# Editing a minibinder against a ParE-like toxin

Our target is a ParE-like toxin domain-containing protein from Enterobacterales.

Target sequence: MKPVILMPGLQVPRSAPPSCQKKAKEQVRRFRRGERNYKHLHVKGKHAPGRAWMKIDIGTSWRLLSRNSGDDWELLTHERYNNELWK

Starting binder: MSERLRRVYREVAEDLRELVELLKEKDPDREALRRILRRLAFKYARFIRSKALGEGISGLSEEELEDYRDFREWFNRRFSRRKREALRYLRRQ

In silico complex, binder last:
Amino acid sequence: MKPVILMPGLQVPRSAPPSCQKKAKEQVRRFRRGERNYKHLHVKGKHAPGRAWMKIDIGTSWRLLSRNSGDDWELLTHERYNNELWK
Amino acid sequence: MSERLRRVYREVAEDLRELVELLKEKDPDREALRRILRRLAFKYARFIRSKALGEGISGLSEEELEDYRDFREWFNRRFSRRKREALRYLRRQ
């Protein structure tokens, strides 16, 4: 099932609870204001390092992932986020 | 987010991808770069003047205005770096 564009540069799964979607929007806006609410990821395997990969935690069960230095974000369950890191 | 804004977002996102792909080439077609830059500037300028900055627009809710501001922030972040990169290339030759 195709994710929803919740705002420009933020995709969320249709299954994400409304409160989680609201938090995701807020975190992306904070990031765009220059806040350091993210962490760089060190990804092994075929994902080249270069500090392009970033995450923002949304509680314990959700993660925002960017593969392009915060230009675009995808909301993922913690499980799917882990799967993306170990591909 | 409105369907109109989603459509504009997708169109602009495609144009930005085209610009990025052109800039990956060793010797990008200069006329193609100029054309894509003009297209992006026109879409942004036209969209902002008619919708996103509220110029001559009435009836938008605060939520709709926030959506247009989110679009402006996203577009500026994506376009300004790539525009600078393209202009440096075009001026070297």

Every structure here is predicted, and every verdict on binding is computed from those models rather than measured.

## D70S + R82K

We begin with two charged residues on the binder's third helix. D70 rests against target M7 and forms a salt bridge with target R29, while R82 pairs with target D71.

Predicted affinity is much lower, so the starting design remains our best so far, the incumbent. The mutant cannot be placed reliably on the target. Lysine keeps its charge and serine does not, which makes D70S the likelier culprit, though the edits are not separated.

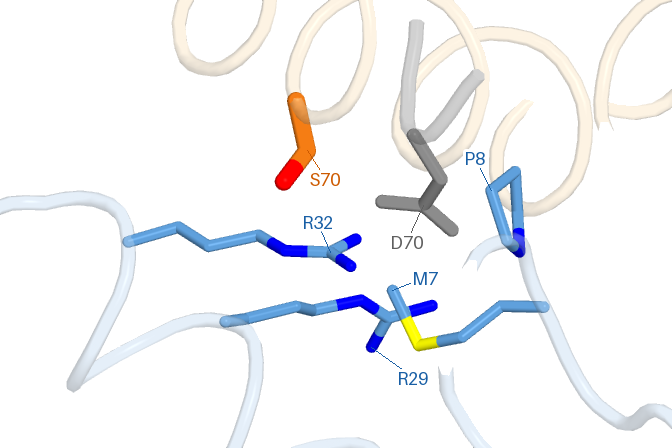
D70S near target M7, P8, R29 and R32, with the old side chain gray, the new one orange and target residues blue. Here and below, any dashes link polar atoms that lie close in one sampled model; the description keeps to bonds found in a majority of the models.

## M1Y + R77T

The binder's M1 lies across target I5, M7 and P8. Its R77 leans on target F31, hydrogen-bonds to the backbone of S69 and pairs with D71.

These edits are expected to reduce affinity sharply, and we discard them. No trustworthy complex emerges. Threonine may be too short to do the arginine's work, or tyrosine may fit poorly where flexible methionine sat.

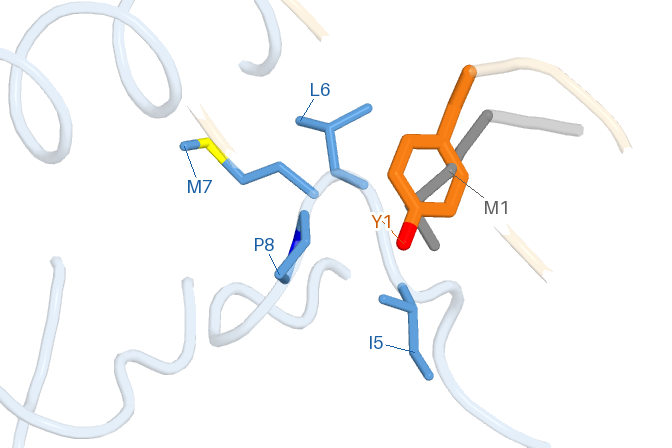
M1Y beside target I5, L6, M7 and P8.

## R77A

Now we change binder R77 alone, the residue that reaches target F31, S69 and D71.

Predicted binding is weaker, and the incumbent stays. Alanine makes no lasting contact, and binder W74 loses its hydrogen bond to target D72. A new salt bridge from binder D67 to target K25 does not compensate. We can infer that position 77 needs some reach.

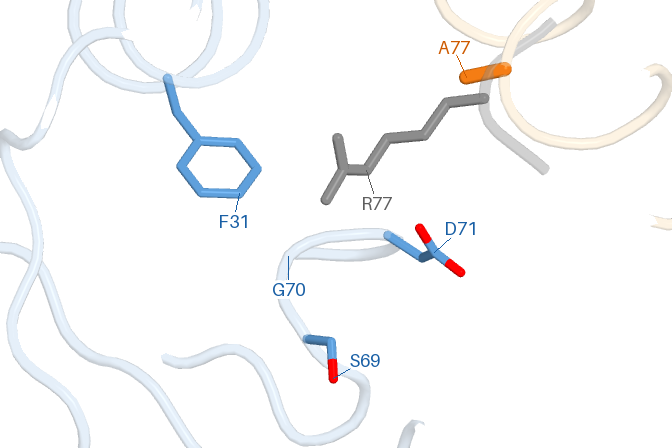
R77A with target F31, S69, G70 and D71.

## D70R + R81K

Here we reverse the charge of binder D70, the partner of target R29, and swap binder R81, which pairs with target D71, for lysine.

The mutant's predicted affinity is far lower, and we set it aside. Its placement is too uncertain to read contacts from. An arginine facing target R29 would plausibly be repelled, although R81K could contribute.

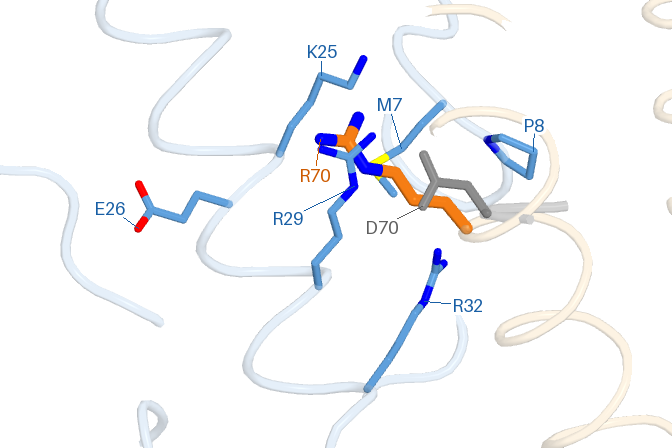
D70R laid onto the earlier design's pose, near target M7, P8, K25, E26, R29 and R32.

## Y9D + D70E

On the binder's first helix, Y9 covers target I5 and P8 and hydrogen-bonds to the backbone of G9. We also lengthen binder D70, keeping its charge toward target R29.

Predicted binding is much weaker, with no dependable arrangement of the two chains, so neither edit is kept. Aspartate at 9 would put a charge against nonpolar side chains, which probably costs a good deal. Whether glutamate alone could serve at 70 remains open.

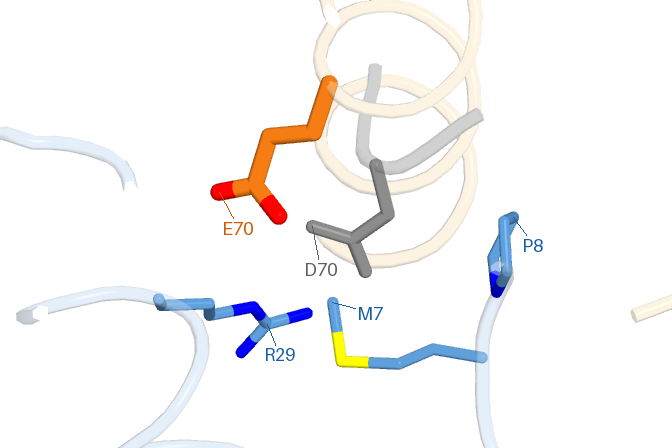
D70E facing target M7, P8 and R29.

## K24E + R77Y

Binder K24, on the first helix, has no persistent partner on the target. Binder R77 still engages target F31, S69 and D71.

This pair is expected to enhance affinity, and the mutant becomes the incumbent. E24 forms a salt bridge with target R51. Y77 lies against target F31, R32 and G70 and keeps the hydrogen bond to the S69 backbone. Elsewhere, binder E73 pairs with target R33 and binder E66 nestles against R29, while binder W74 loses its bond to D72.

Tyrosine offers a broad ring and a hydrogen-bonding tip, which seems to suit this patch even without a charge. The credit could belong to either edit, or both.

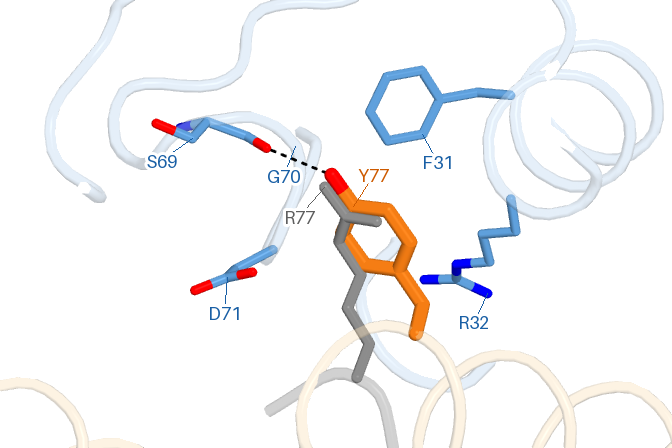
R77Y among target F31, R32, S69, G70 and D71.

## L65K

Binder L65 sits on the third helix and makes no regular contact with the target.

Predicted affinity is essentially unchanged, and we keep the incumbent. The lysine finds no partner either, probably because this position lies outside the interface.

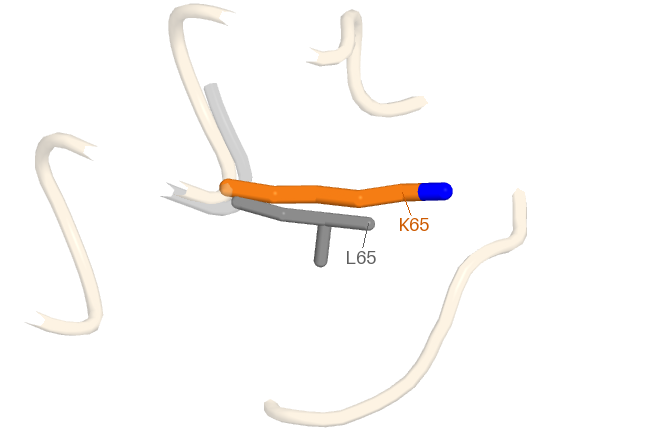
L65K, with no target residue close enough to draw.

## Y9S + R82V

We return to binder Y9, which meets target I5, P8 and G9, and binder R82, a partner of target D71.

Predicted binding is far weaker, and both edits are dropped. S9 only grazes target P8, and V82 makes no stable contact. Like aspartate earlier, serine looks too small to replace the ring, but the missing salt bridge at 82 may share the blame.

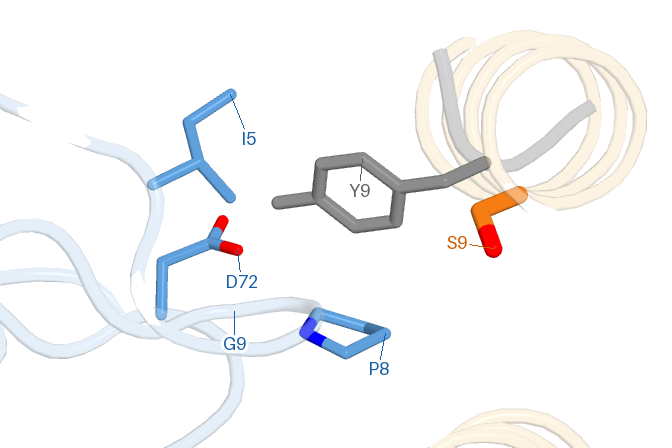
Y9S near target I5, P8, G9 and D72.

## D70S + R81Y

This mutant removes the charge from binder D70, which meets target M7 and R29, and from binder R81, which pairs with target D71.

The change is expected to reduce affinity greatly, so the incumbent stands. Again the model settles on no credible complex. Every mutant touching D70 has behaved this way, which suggests that the aspartate helps position the binder, though each carried a second edit.

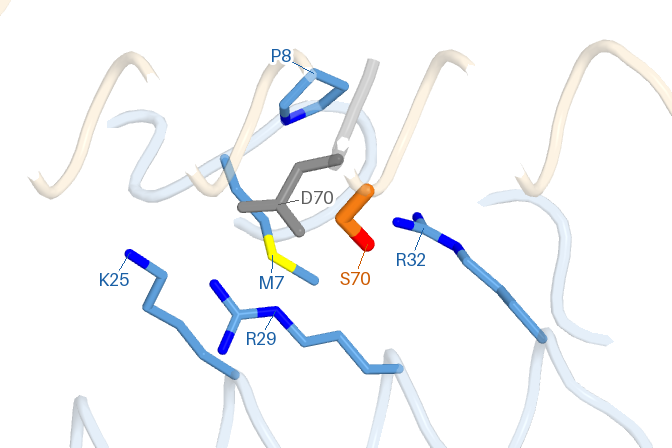
D70S laid onto the earlier design's pose, near target M7, P8, K25, R29 and R32.

## W74T

Binder W74 sets its large indole ring against target P8 and R32.

With this edit alone, predicted affinity is much lower, and we retain the tryptophan. Threonine still touches both residues and even hydrogen-bonds to R32. But look farther away: binder M1 loses target P8, and binder Y9 loses both I5 and its bond to the G9 backbone. The tryptophan's bulk appears to support the surrounding interface in a way that a new hydrogen bond cannot.

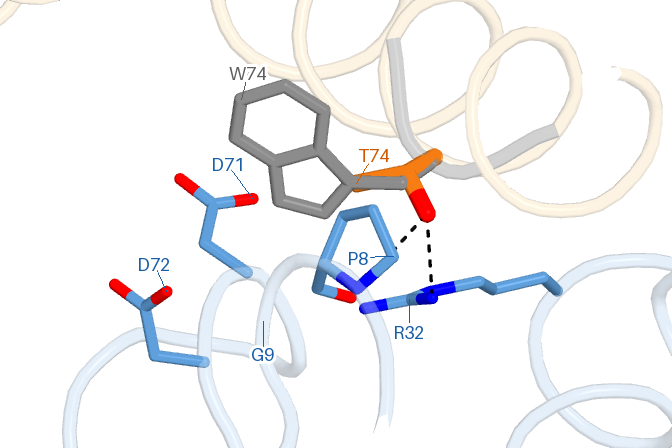
W74T with target P8, G9, R32, D71 and D72.

## E85R

Farther along the binder's third helix, E85 has no consistent contact with the target.

Predicted binding is stronger, and E85R joins the incumbent. The arginine has no consistent contact either, so the contacts do not explain the gain. One possibility is that a positive charge is more comfortable near the binder segment that faces acidic target D71.

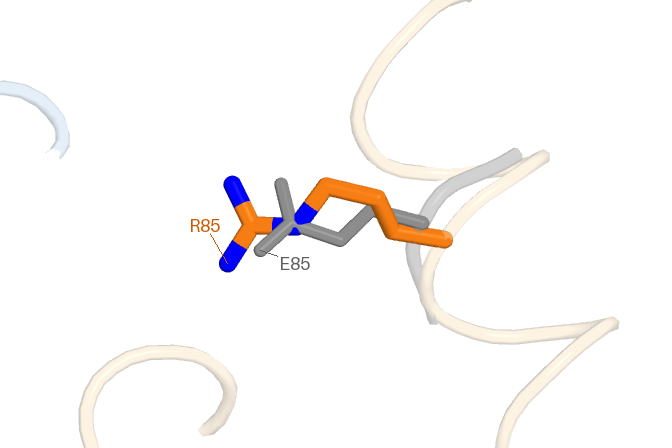
E85R, with no target residue within drawing range.

## F71L + R78T

The binder's F71 touches target P8. Its R78, in the incumbent, lies along target D71 and forms a salt bridge with it.

Predicted affinity is higher, and we carry both edits forward. L71 keeps the contact with P8, and T78 still rests on target D71, without the salt bridge. Smaller side chains may let the helix sit more comfortably, while binder R81 and R82 continue to supply positive charge. We cannot assign the gain to either edit.

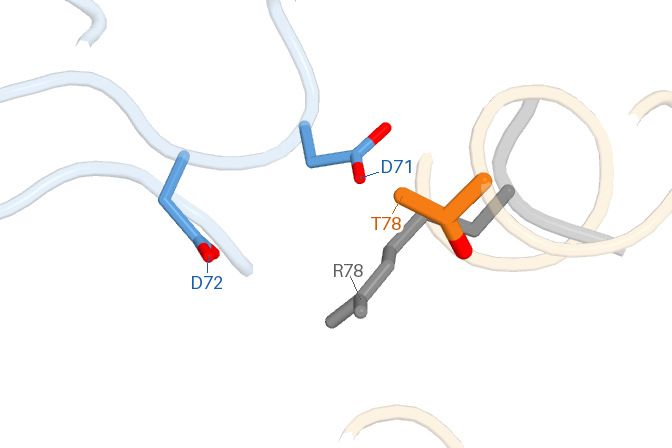
R78T next to target D71 and D72.

## V20D + Y77N

Binder V20 just brushes target R51. Binder Y77 now contacts target F31, G70 and D71 and bonds to the S69 backbone.

Together the edits are expected to reduce affinity, and we leave them behind. D20 finds no partner, and N77 only skims target R32 and D71. Binder W74 regains its bond to target D72, but binder M1 loses M7 and binder E73 loses R33. As with alanine, a short side chain at 77 probably leaves too much uncovered, though V20D may also cost something.

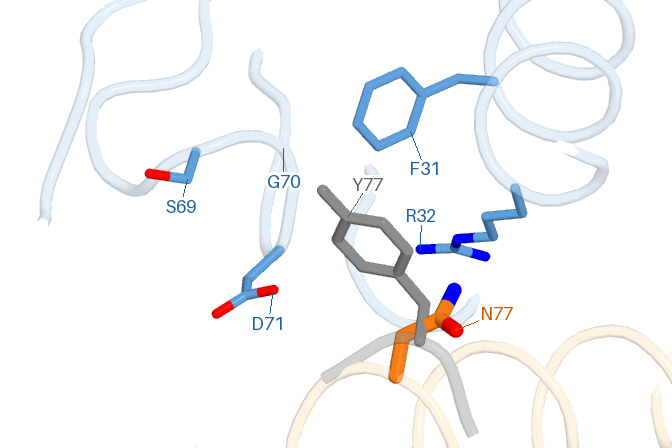
Y77N with target F31, R32, S69, G70 and D71.

## E73Y + W74E

These are neighbors on the binder: E73 pairs with target R33, and W74 lies against target P8 and R32.

The mutant's predicted binding is much weaker, so the incumbent holds. Y73 leans on target R32, while E74 touches P8 and forms a salt bridge with R32. The whole binder shifts. Its Y9, A13 and R17 pick up target M7, P8 and I5, respectively, as its M1 loses M7 and P8 and its R6 loses the I5 backbone. Given W74T, removing the indole is the likely cause.

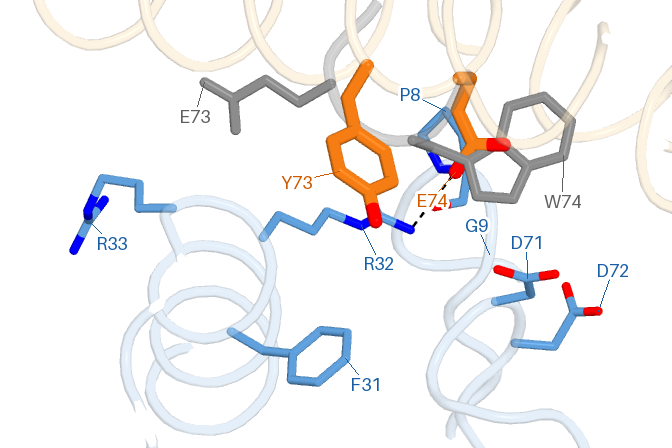
W74E + E73Y among target P8, G9, F31, R32, R33, D71 and D72.

## R6H + E73Q

Binder R6 hydrogen-bonds to the backbone of target I5, and binder E73 has its salt bridge with target R33.

Predicted affinity stays about level, and we adopt neither edit. H6 rests against target I5. Q73 touches target R29 and R32 and bonds to the R29 backbone. Either the new contacts offset the old, or the old ones contribute little.

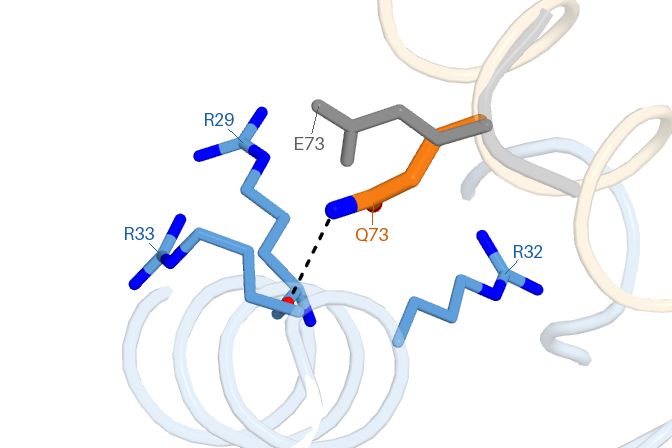
E73Q beside target R29, R32 and R33.

## E66D + Y77W

We shorten binder E66, which pairs with target R29, and enlarge binder Y77, which meets target F31, S69, G70 and D71.

Predicted binding is weaker, and the incumbent is unchanged. D66 no longer holds on to R29, presumably for lack of reach. W77 lies against target F31 and R32 and bonds to the backbone of G70 instead of S69. The larger ring may fit less well, but the lost salt bridge could also account for the result.

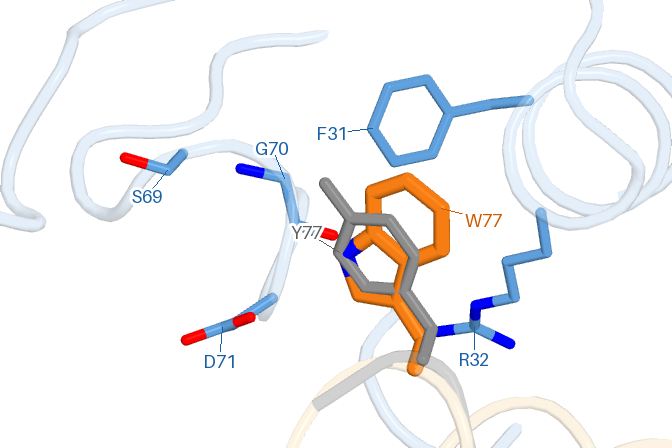
Y77W with target F31, R32, S69, G70 and D71.

## E73D + R81T

Both binder residues make salt bridges, E73 with target R33 and R81 with target D71.

Little change in affinity is expected, so we stay with the incumbent. D73 only brushes target R32, T81 has no lasting contact, and binder R6 loses its bond to the I5 backbone. Both salt bridges therefore look dispensable here, which points further toward D70 in the earlier mutants that also changed R81.

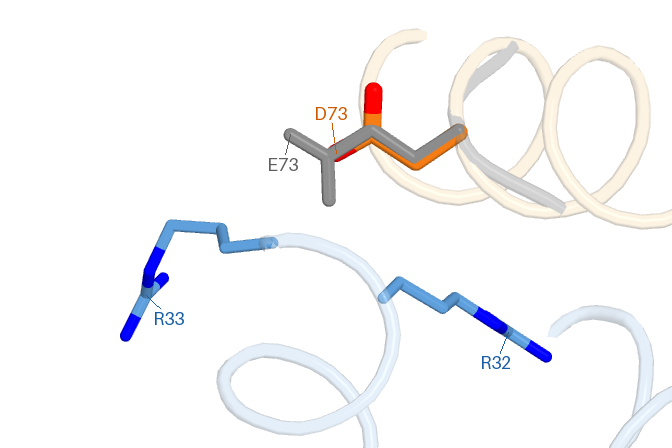
E73D near target R32 and R33.

## R6E

We reverse the charge of binder R6, which bonds to the backbone of target I5.

Predicted binding is about as strong as before, and the edit is not taken up. E6 scarcely reaches target I5. Binder E73 gains close contact with target R33, while binder E24 loses its salt bridge to R51. Position 6 seems tolerant, and the E24 bridge may matter less than it first appeared.

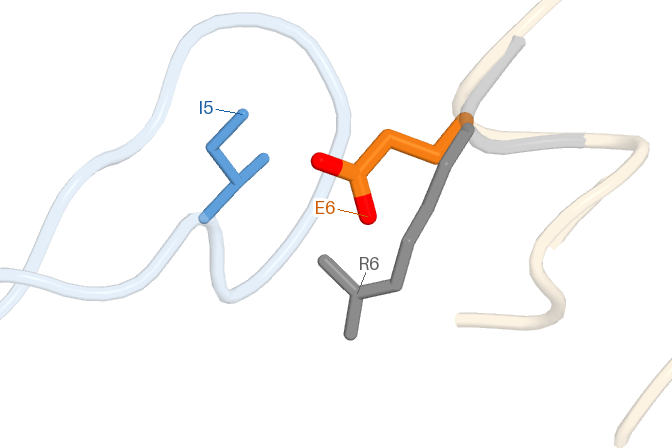
R6E beside target I5.

## What this target wants

The best design carries K24E + F71L + R77Y + R78T + E85R. Its interface is modelled with confidence, and its predicted affinity is much higher than that of the starting binder.

Final binder: MSERLRRVYREVAEDLRELVELLEEKDPDREALRRILRRLAFKYARFIRSKALGEGISGLSEEELEDYRDLREWFNYTFSRRKRRALRYLRRQ

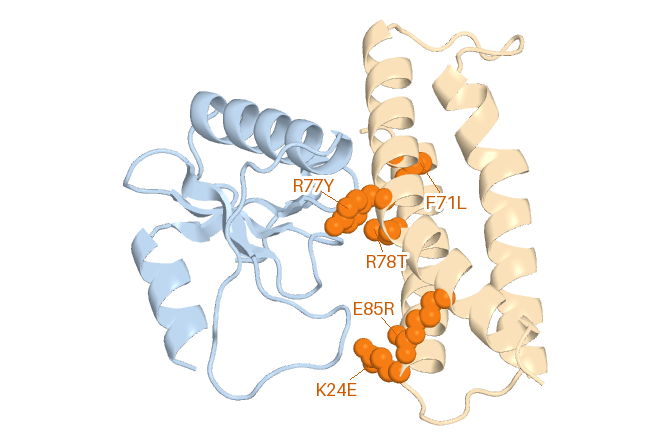
The final complex, with the target pale blue, the binder pale orange and the side chains that differ from the start as orange spheres.

The predictions favor a nonpolar core around target I5, M7 and P8, built from binder M1, Y9, L71 and W74. The evidence is firmest for the large ring at 74. An aromatic at 9 also looks valuable, while leucine suffices at 71. At binder position 77, they favor a side chain that reaches both target F31 and the S69 backbone, with tyrosine in the best design.

Around that core, they favor binder D70 and E66 facing target R29, and a positive end to the third helix, with R82 facing target D71 and R85 beyond direct contact. Binder E24 pairs with target R51 and threonine serves at 78. These preferences mostly come from paired edits, so hold them loosely. Binder positions 6, 65, 73 and 81 appear to allow some freedom.

The models argue against shrinking the binder's side chains at 9, 74 or 77, and against disturbing its D70. Above all, they warn against trading the tryptophan's broad surface for a hydrogen bond or salt bridge to target R32.